Designing a minibinder against a MarR-type helix-turn-helix protein

A tryptophan on one of the target's helices was the most distinctive residue of this site, its broad indole ring lying among both nonpolar and charged neighbours. The target was an HTH marR-type domain-containing protein from the Terrabacteria group, possibly just one domain of it, and the binder was a 79-residue helical minibinder. All structures and outcomes here are predictions from a structural model, unverified by experiment.

Target sequence: MAELSKANTRRPGHLRLEGEVVGLSFRMQARLEAQFTELAAQCGLSAVQAKVLLQLPAGGATTMQALAGQLQYDASNLTGVVDRLESMGAVRRQPHPEDRRVKRVELTDDGRRMREAFWEKLTNRSGPLGRLNSRELISLRALLATAMRDPAG

Starting binder sequence: SQEEAEELYEEVKELFYEVEYGPNDKESRKDYVHRSFDIGDRLVDLEEESDVDPELLSKISKTLMKVSFVLFMSPNYEF

That tryptophan, W119, lay against K66, F69 and V70 of the binder's helix 3. Binder helix 1 met the target loop at A58 and G59, while helix 2 ran past target S134, I138 and R141. The binder's C-terminal loop reached target Q72, A145 and M148. Each design was made from the best so far, the incumbent, and compared with it. Substitutions always refer to the binder.

1. E20→D + F69→W left predicted binding essentially unchanged. At the end of binder helix 1, the shorter aspartate kept the salt bridge to target R115 and added hydrogen bonds to the backbone of the target's A58–G59 loop. On helix 3, the tryptophan retained target F36 and L122 but exchanged W119 for L54. The effects may have been small or may have cancelled, and neither substitution was kept.

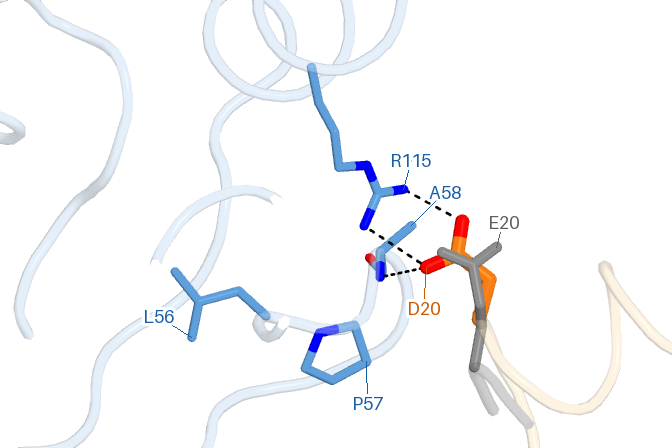
E20→D beside target L56, P57, A58 and R115, with the old side chain gray, the new one orange and target residues blue. These views use one predicted model apiece and draw its polar contacts as dashes; the text goes by what most predictions agree on, which may be fewer bonds.

2. With F79→V, the modelled interaction got stronger. The binder's terminal phenylalanine had rested on target A145 and M148. Valine kept only A145 of these, but formed a backbone hydrogen bond to target R149, while binder F69 lost touch with target F36. A smaller side chain may have let the chain end settle more comfortably. This design became the incumbent.

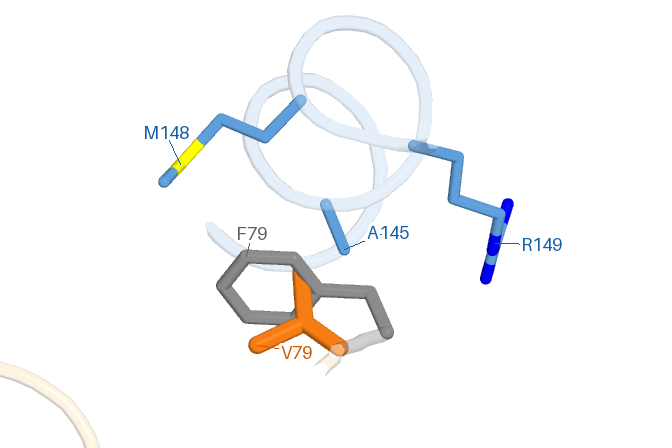
F79→V with target A145, M148 and R149.

3. F37→L + V44→L was far inferior by the score. On binder helix 2, F37 had lain against target R141, which leucine scarcely reached. V44 had touched target S134, R135 and I138, whereas L44 held only I138, and binder D45 lost its salt bridge to R135. Both substitutions preserved hydrophobicity, so shape probably mattered, although the blame could not be divided.

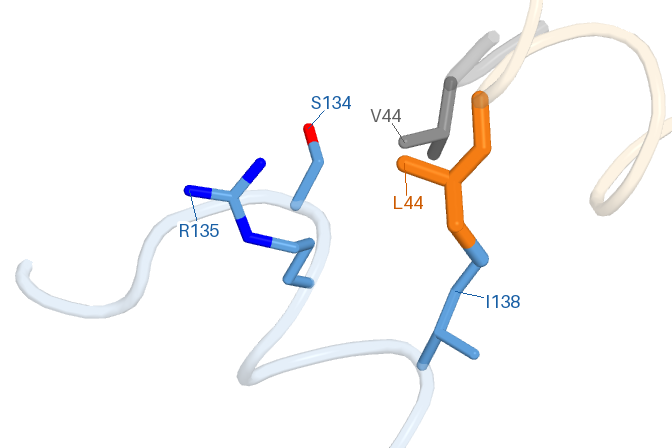
V44→L with target S134, R135 and I138.

4. Predicted binding was reduced by V44→I + E47→Q. Isoleucine stayed on target S134 and I138 but lost R135. One turn along binder helix 2, E47 had hydrogen-bonded to target S134, and glutamine only grazed it. A neutral amide is generally a poorer acceptor than a carboxylate, though the extra bulk at position 44 could equally have been responsible.

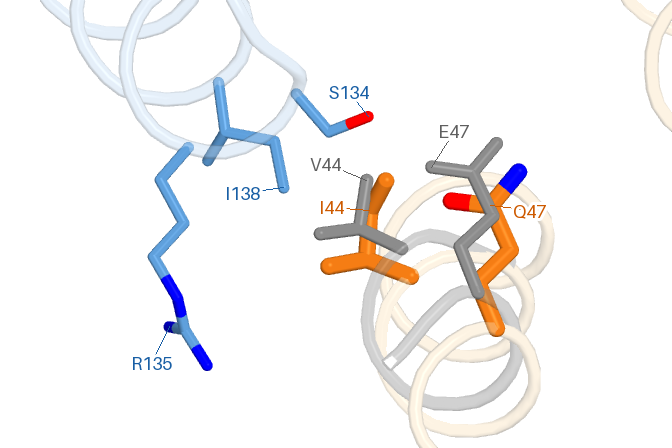
V44→I + E47→Q with target S134, R135 and I138.

5. K62→E + M73→P made the modelled interaction much weaker. Binder K62 had hydrogen-bonded to target N124; glutamate gave that up and brought a negative charge close to target E116. M73 had lain on target F36 and K51, while proline touched Q55 instead. The binder shifted, losing its contacts from M65 to target L122 and from V79 to target A145. Charge repulsion and a proline distorting the end of helix 3 were both plausible causes.

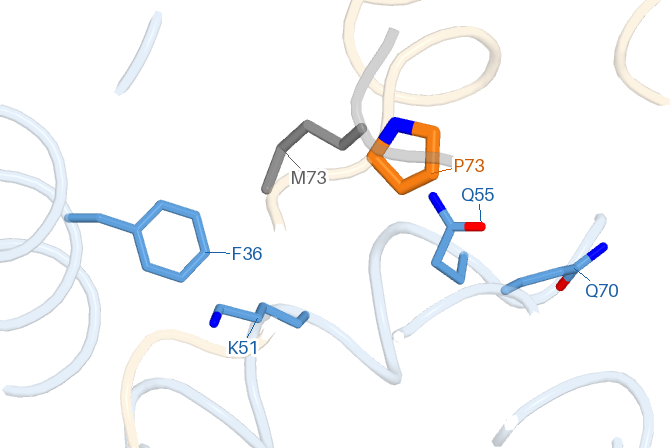
M73→P with target F36, K51, Q55 and Q70.

6. On its own, F37→D reduced predicted binding. The aspartate did form a salt bridge with target R141, but binder D41 lost its own bridge to that arginine, and the more distant bridge from binder K66 to target E116 also went. The new acid apparently displaced an existing partner while sacrificing the ring that had covered the arginine.

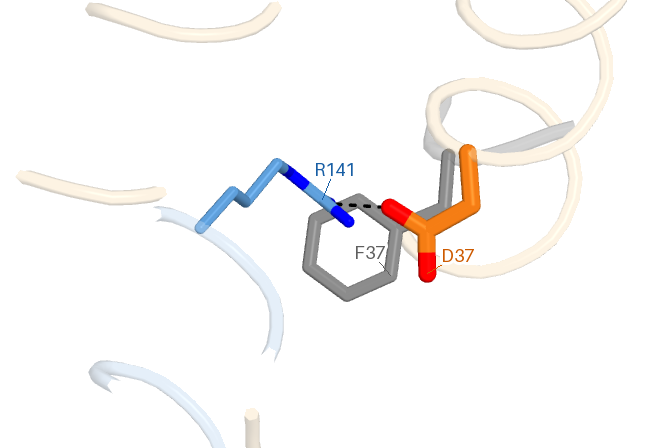
F37→D with target R141.

7. K66→R + F69→I proved inferior by the score. Arginine preserved the lysine's contacts with target E116 and W119 and added a salt bridge to E120. Isoleucine still touched target W119 and L122, but lacked the backbone hydrogen bond that F69 had made to target Q55. In binder helix 1, E20 and Y21 came off target A58, with Y21 finding P57 and the G59 backbone. The extra salt bridge did not appear to pay for this rearrangement.

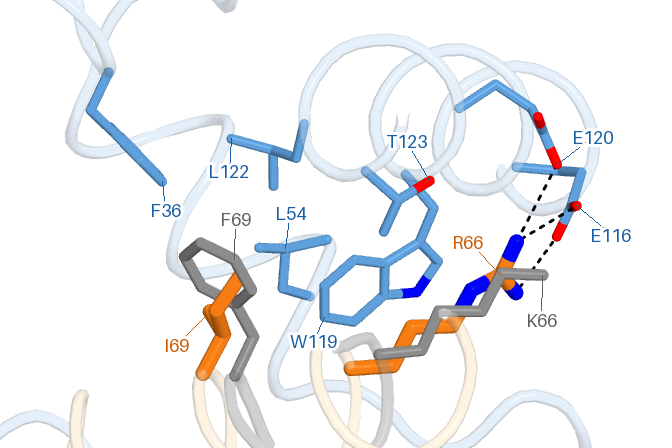
K66→R + F69→I among target F36, L54, E116, W119, E120, L122 and T123.

8. Predicted binding fell sharply with F37→L + K66→Y. This time leucine maintained contact with target R141. Tyrosine stayed on target W119 and hydrogen-bonded to R115, but could not replace the lysine's salt bridge to E116. Binder K62 traded its hydrogen bond with target N124 for a bridge to E120. Sharing F37→L with design 3 cast suspicion on that substitution, though it was never tested alone.

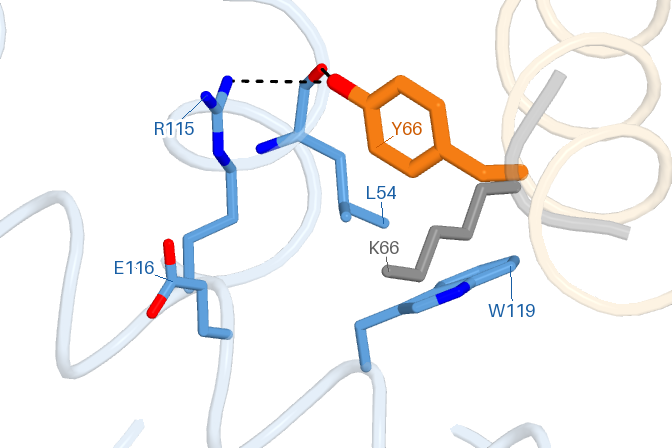
K66→Y with target L54, R115, E116 and W119.

9. The modelled interaction got weaker with D41→K. This charge reversal on binder helix 2 replaced the salt bridge to target R141 with two positive groups close together. Binder F37 picked up target A145 and F69 regained target F36, yet the design still lost ground. The simplest reading was that R141 preferred an acidic partner here.

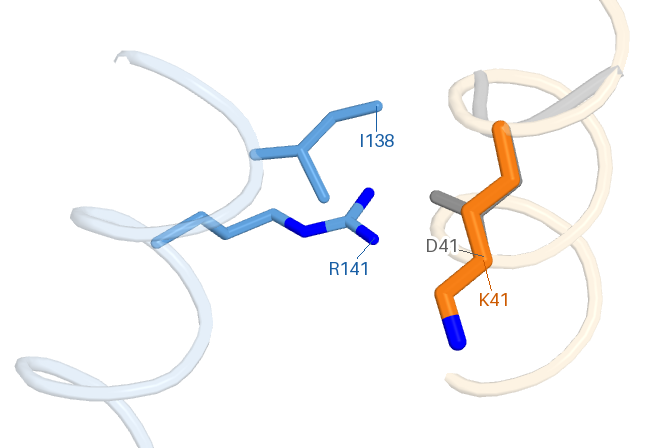
D41→K with target I138 and R141.

10. K62→S + S74→L greatly reduced predicted binding. Serine was too short to reproduce the lysine's hydrogen bond to target N124 and hardly met T123. In the loop after binder helix 3, leucine pressed against target Q55 and Q70, which S74 had only brushed. Binder E20 and Y21 both left target A58. The added bulk may have pushed the binder off that loop, but its effect could not be separated from the loss of the lysine.

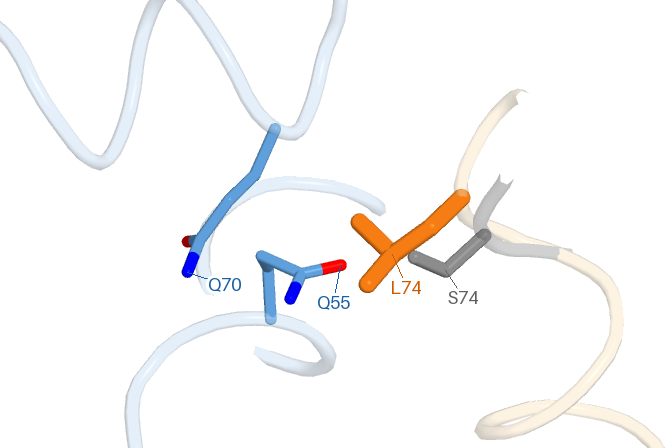
S74→L with target Q55 and Q70.

11. By the score, P54→E + M65→Q was about level with the incumbent. Binder position 54, early in helix 3, had no persistent target contact before or after. Q65 kept the methionine's contact with target T123 but not L122. Binder K62 gained a salt bridge to target E120, while V44 lost target R135 and E47 its hydrogen bond to target S134. Position 65 seemed to tolerate a polar side chain, but the pair was not adopted.

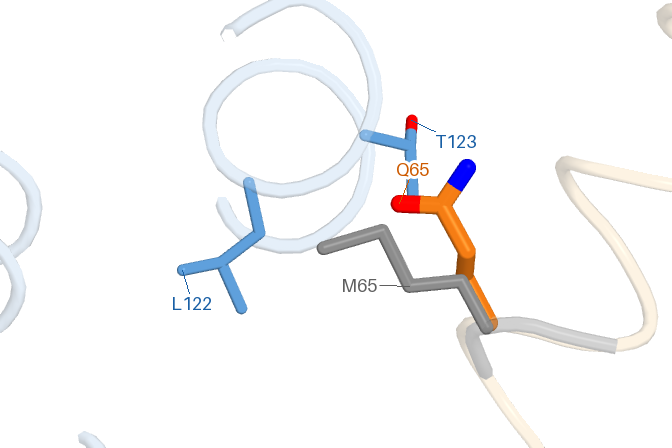
M65→Q with target L122 and T123.

12. The modelled interaction became far weaker with K66→D + S74→T. Aspartate still touched target W119, but the salt bridge to E116 was gone. Threonine gained a hydrogen bond to target Q55. The binder moved as a whole, so that E20 and Y21 lost target A58 and E20 also lost its bridge to R115. An acid probably suited the neighbourhood of E116 poorly, although the branched threonine may have contributed.

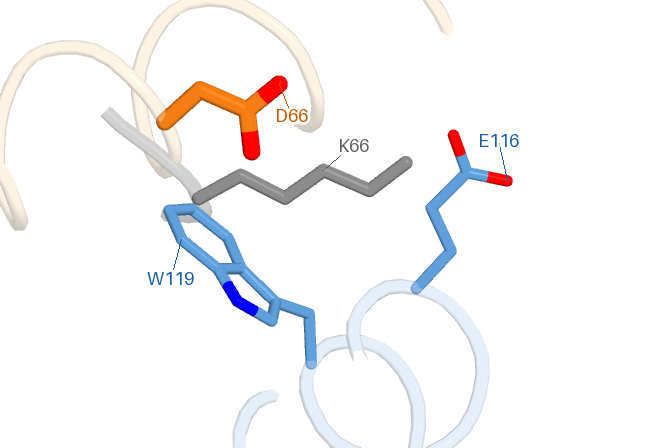
K66→D with target E116 and W119.

13. F37→W + D41→Y lowered predicted binding. The larger ring at position 37 covered target A145 as well as R141, and tyrosine settled on target I138. The price was the salt bridge from binder D41 to R141. As in designs 6 and 9, losing that bridge accompanied a poorer result, suggesting that extra packing was no replacement for it.

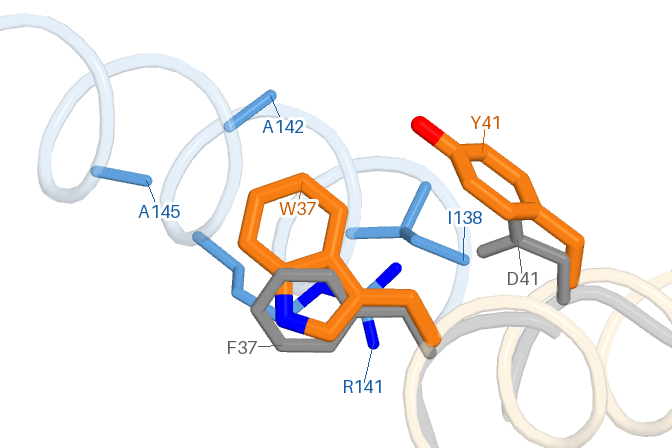
F37→W + D41→Y with target I138, R141, A142 and A145.

14. V44→A made no appreciable difference to predicted binding. Alanine only skimmed target S134 and I138, where valine had been in close contact with both and with R135. That packing therefore seemed to contribute little. With the larger residues of designs 3 and 4 in mind, the position may have been more sensitive to crowding than to empty space. The incumbent kept its valine.

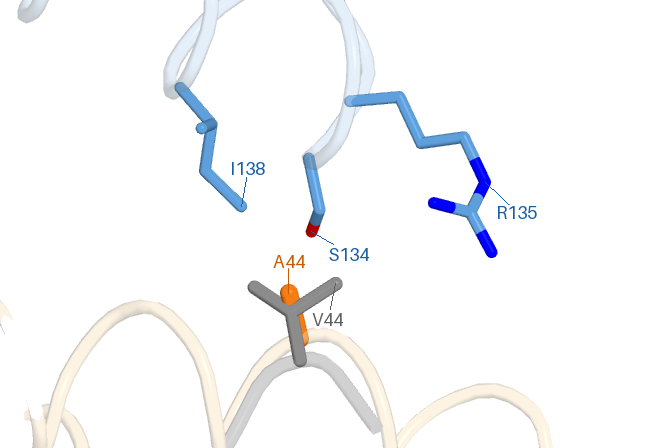
V44→A with target S134, R135 and I138.

15. M65→I + N76→Y came out inferior by the score. Isoleucine held target T123 and lost L122, as glutamine had done without evident penalty in design 11. In the binder's C-terminal loop, tyrosine lay against target Q70, which asparagine had barely reached. Elsewhere, binder E20 came off target A58, and V44 and D45 both lost target R135. The local contacts did not explain the decline, which may have reflected these distant losses.

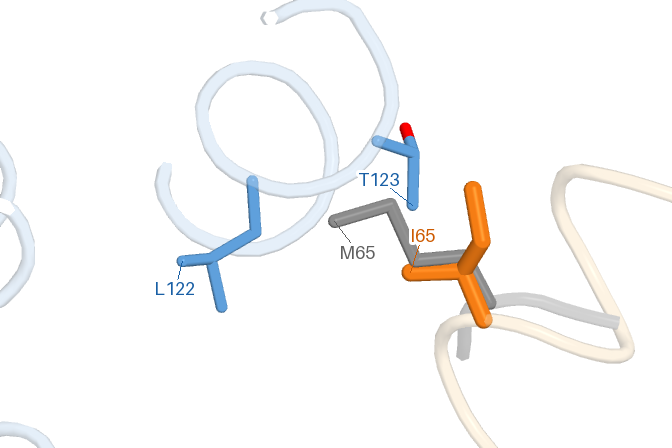
M65→I with target L122 and T123.

16. S74→Y weakened the modelled interaction. Where serine had made little contact, tyrosine lay on target Q55 and L71 and hydrogen-bonded to the backbone of K51. However, binder E20 lost target A58, and E47 lost its hydrogen bond to target S134. E20 had left A58 with leucine and threonine at this position too, so anything larger than serine may have disturbed the seating of helix 1.

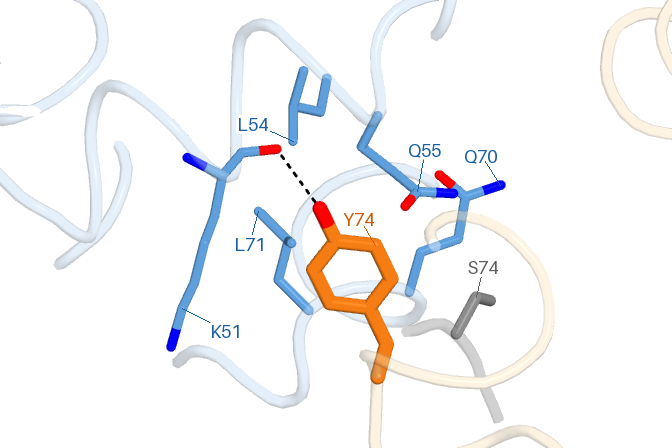
S74→Y with target K51, L54, Q55, Q70 and L71.

17. Predicted binding was improved by E20→D + P75→N. D20 again hydrogen-bonded to the backbone of target A58 and G59 while retaining R115. N75 kept the proline's contacts with target Q70 and Q72 and added a backbone-to-backbone hydrogen bond with Q70, plausibly because asparagine has the amide hydrogen that proline lacks. Binder S74 also gained a hydrogen bond to target Q55. E20→D had brought no net gain in design 1, which hinted at P75→N, but neither was isolated. Both passed into the new incumbent.

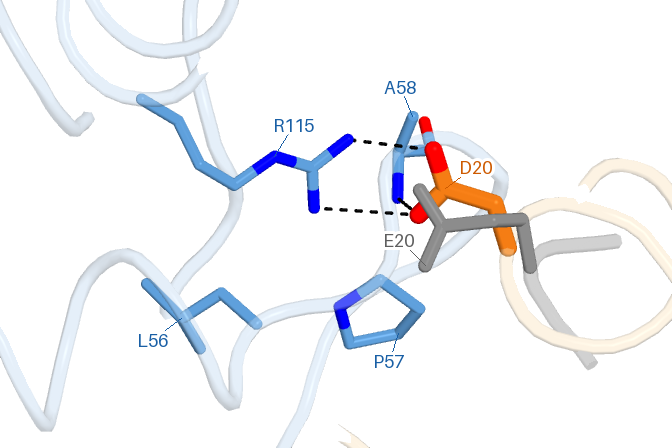
E20→D with target L56, P57, A58 and R115.

18. G40→A + N76→D was superior by the score. Like glycine, alanine scarcely touched target I138 and R141, so any benefit may have come from stabilizing binder helix 2. D76 kept the asparagine's contact with target Q70 and added a hydrogen bond to it, as suits a carboxylate beside a glutamine amide. Either substitution could have supplied the gain, and both were kept.

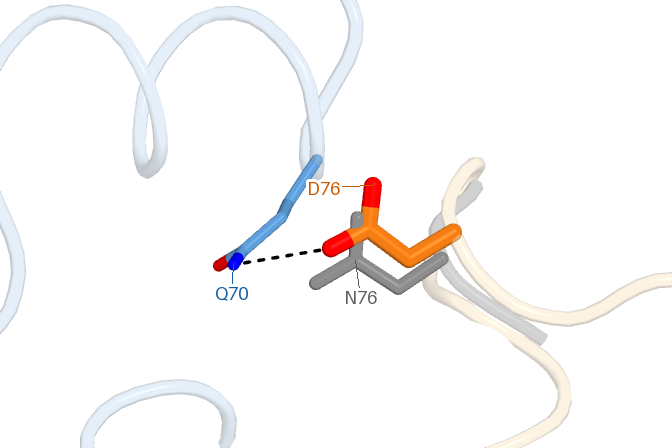
N76→D with target Q70.

Design 18 was the best overall, carrying E20→D + G40→A + P75→N + N76→D + F79→V. Its interface was modelled with confidence, and its predicted binding was far better than that of the starting design.

Final binder sequence: SQEEAEELYEEVKELFYEVDYGPNDKESRKDYVHRSFDIADRLVDLEEESDVDPELLSKISKTLMKVSFVLFMSNDYEV

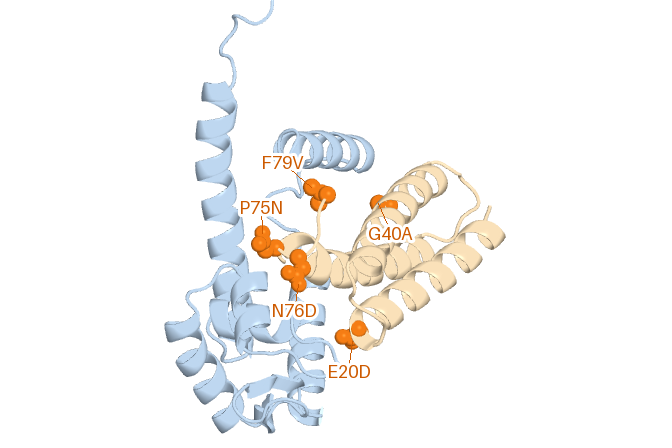
The whole final complex, with the target pale blue, the binder pale orange and side chains that differ from the start shown as orange spheres.

Against this target, the predictions favored a nonpolar centre bordered by matched charges. In the final binder, F16 and K66 lay on target W119, F69 on L54 and L122, and M73 on F36 and K51. Lysines were preferred at binder positions 62 and 66, reaching target N124 and E116, although both were only ever replaced alongside another substitution. On helix 2, the favored partners for target R141 were an aromatic ring at 37 and an acid at 41, with binder D45 and E48 meeting target R135 and E47 meeting S134.

At the edges, the predictions favored compact residues and hydrogen bonds: aspartate at binder position 20 for target R115 and the A58–G59 backbone, serine at 74, asparagine and aspartate at 75 and 76 for target Q70, and valine at 79 against target A145. They argued against like charges near target E116 or R141, losing the ring at binder position 37, proline at 73, and added bulk at 44 or 74, where a new local contact could come at the expense of others across the interface.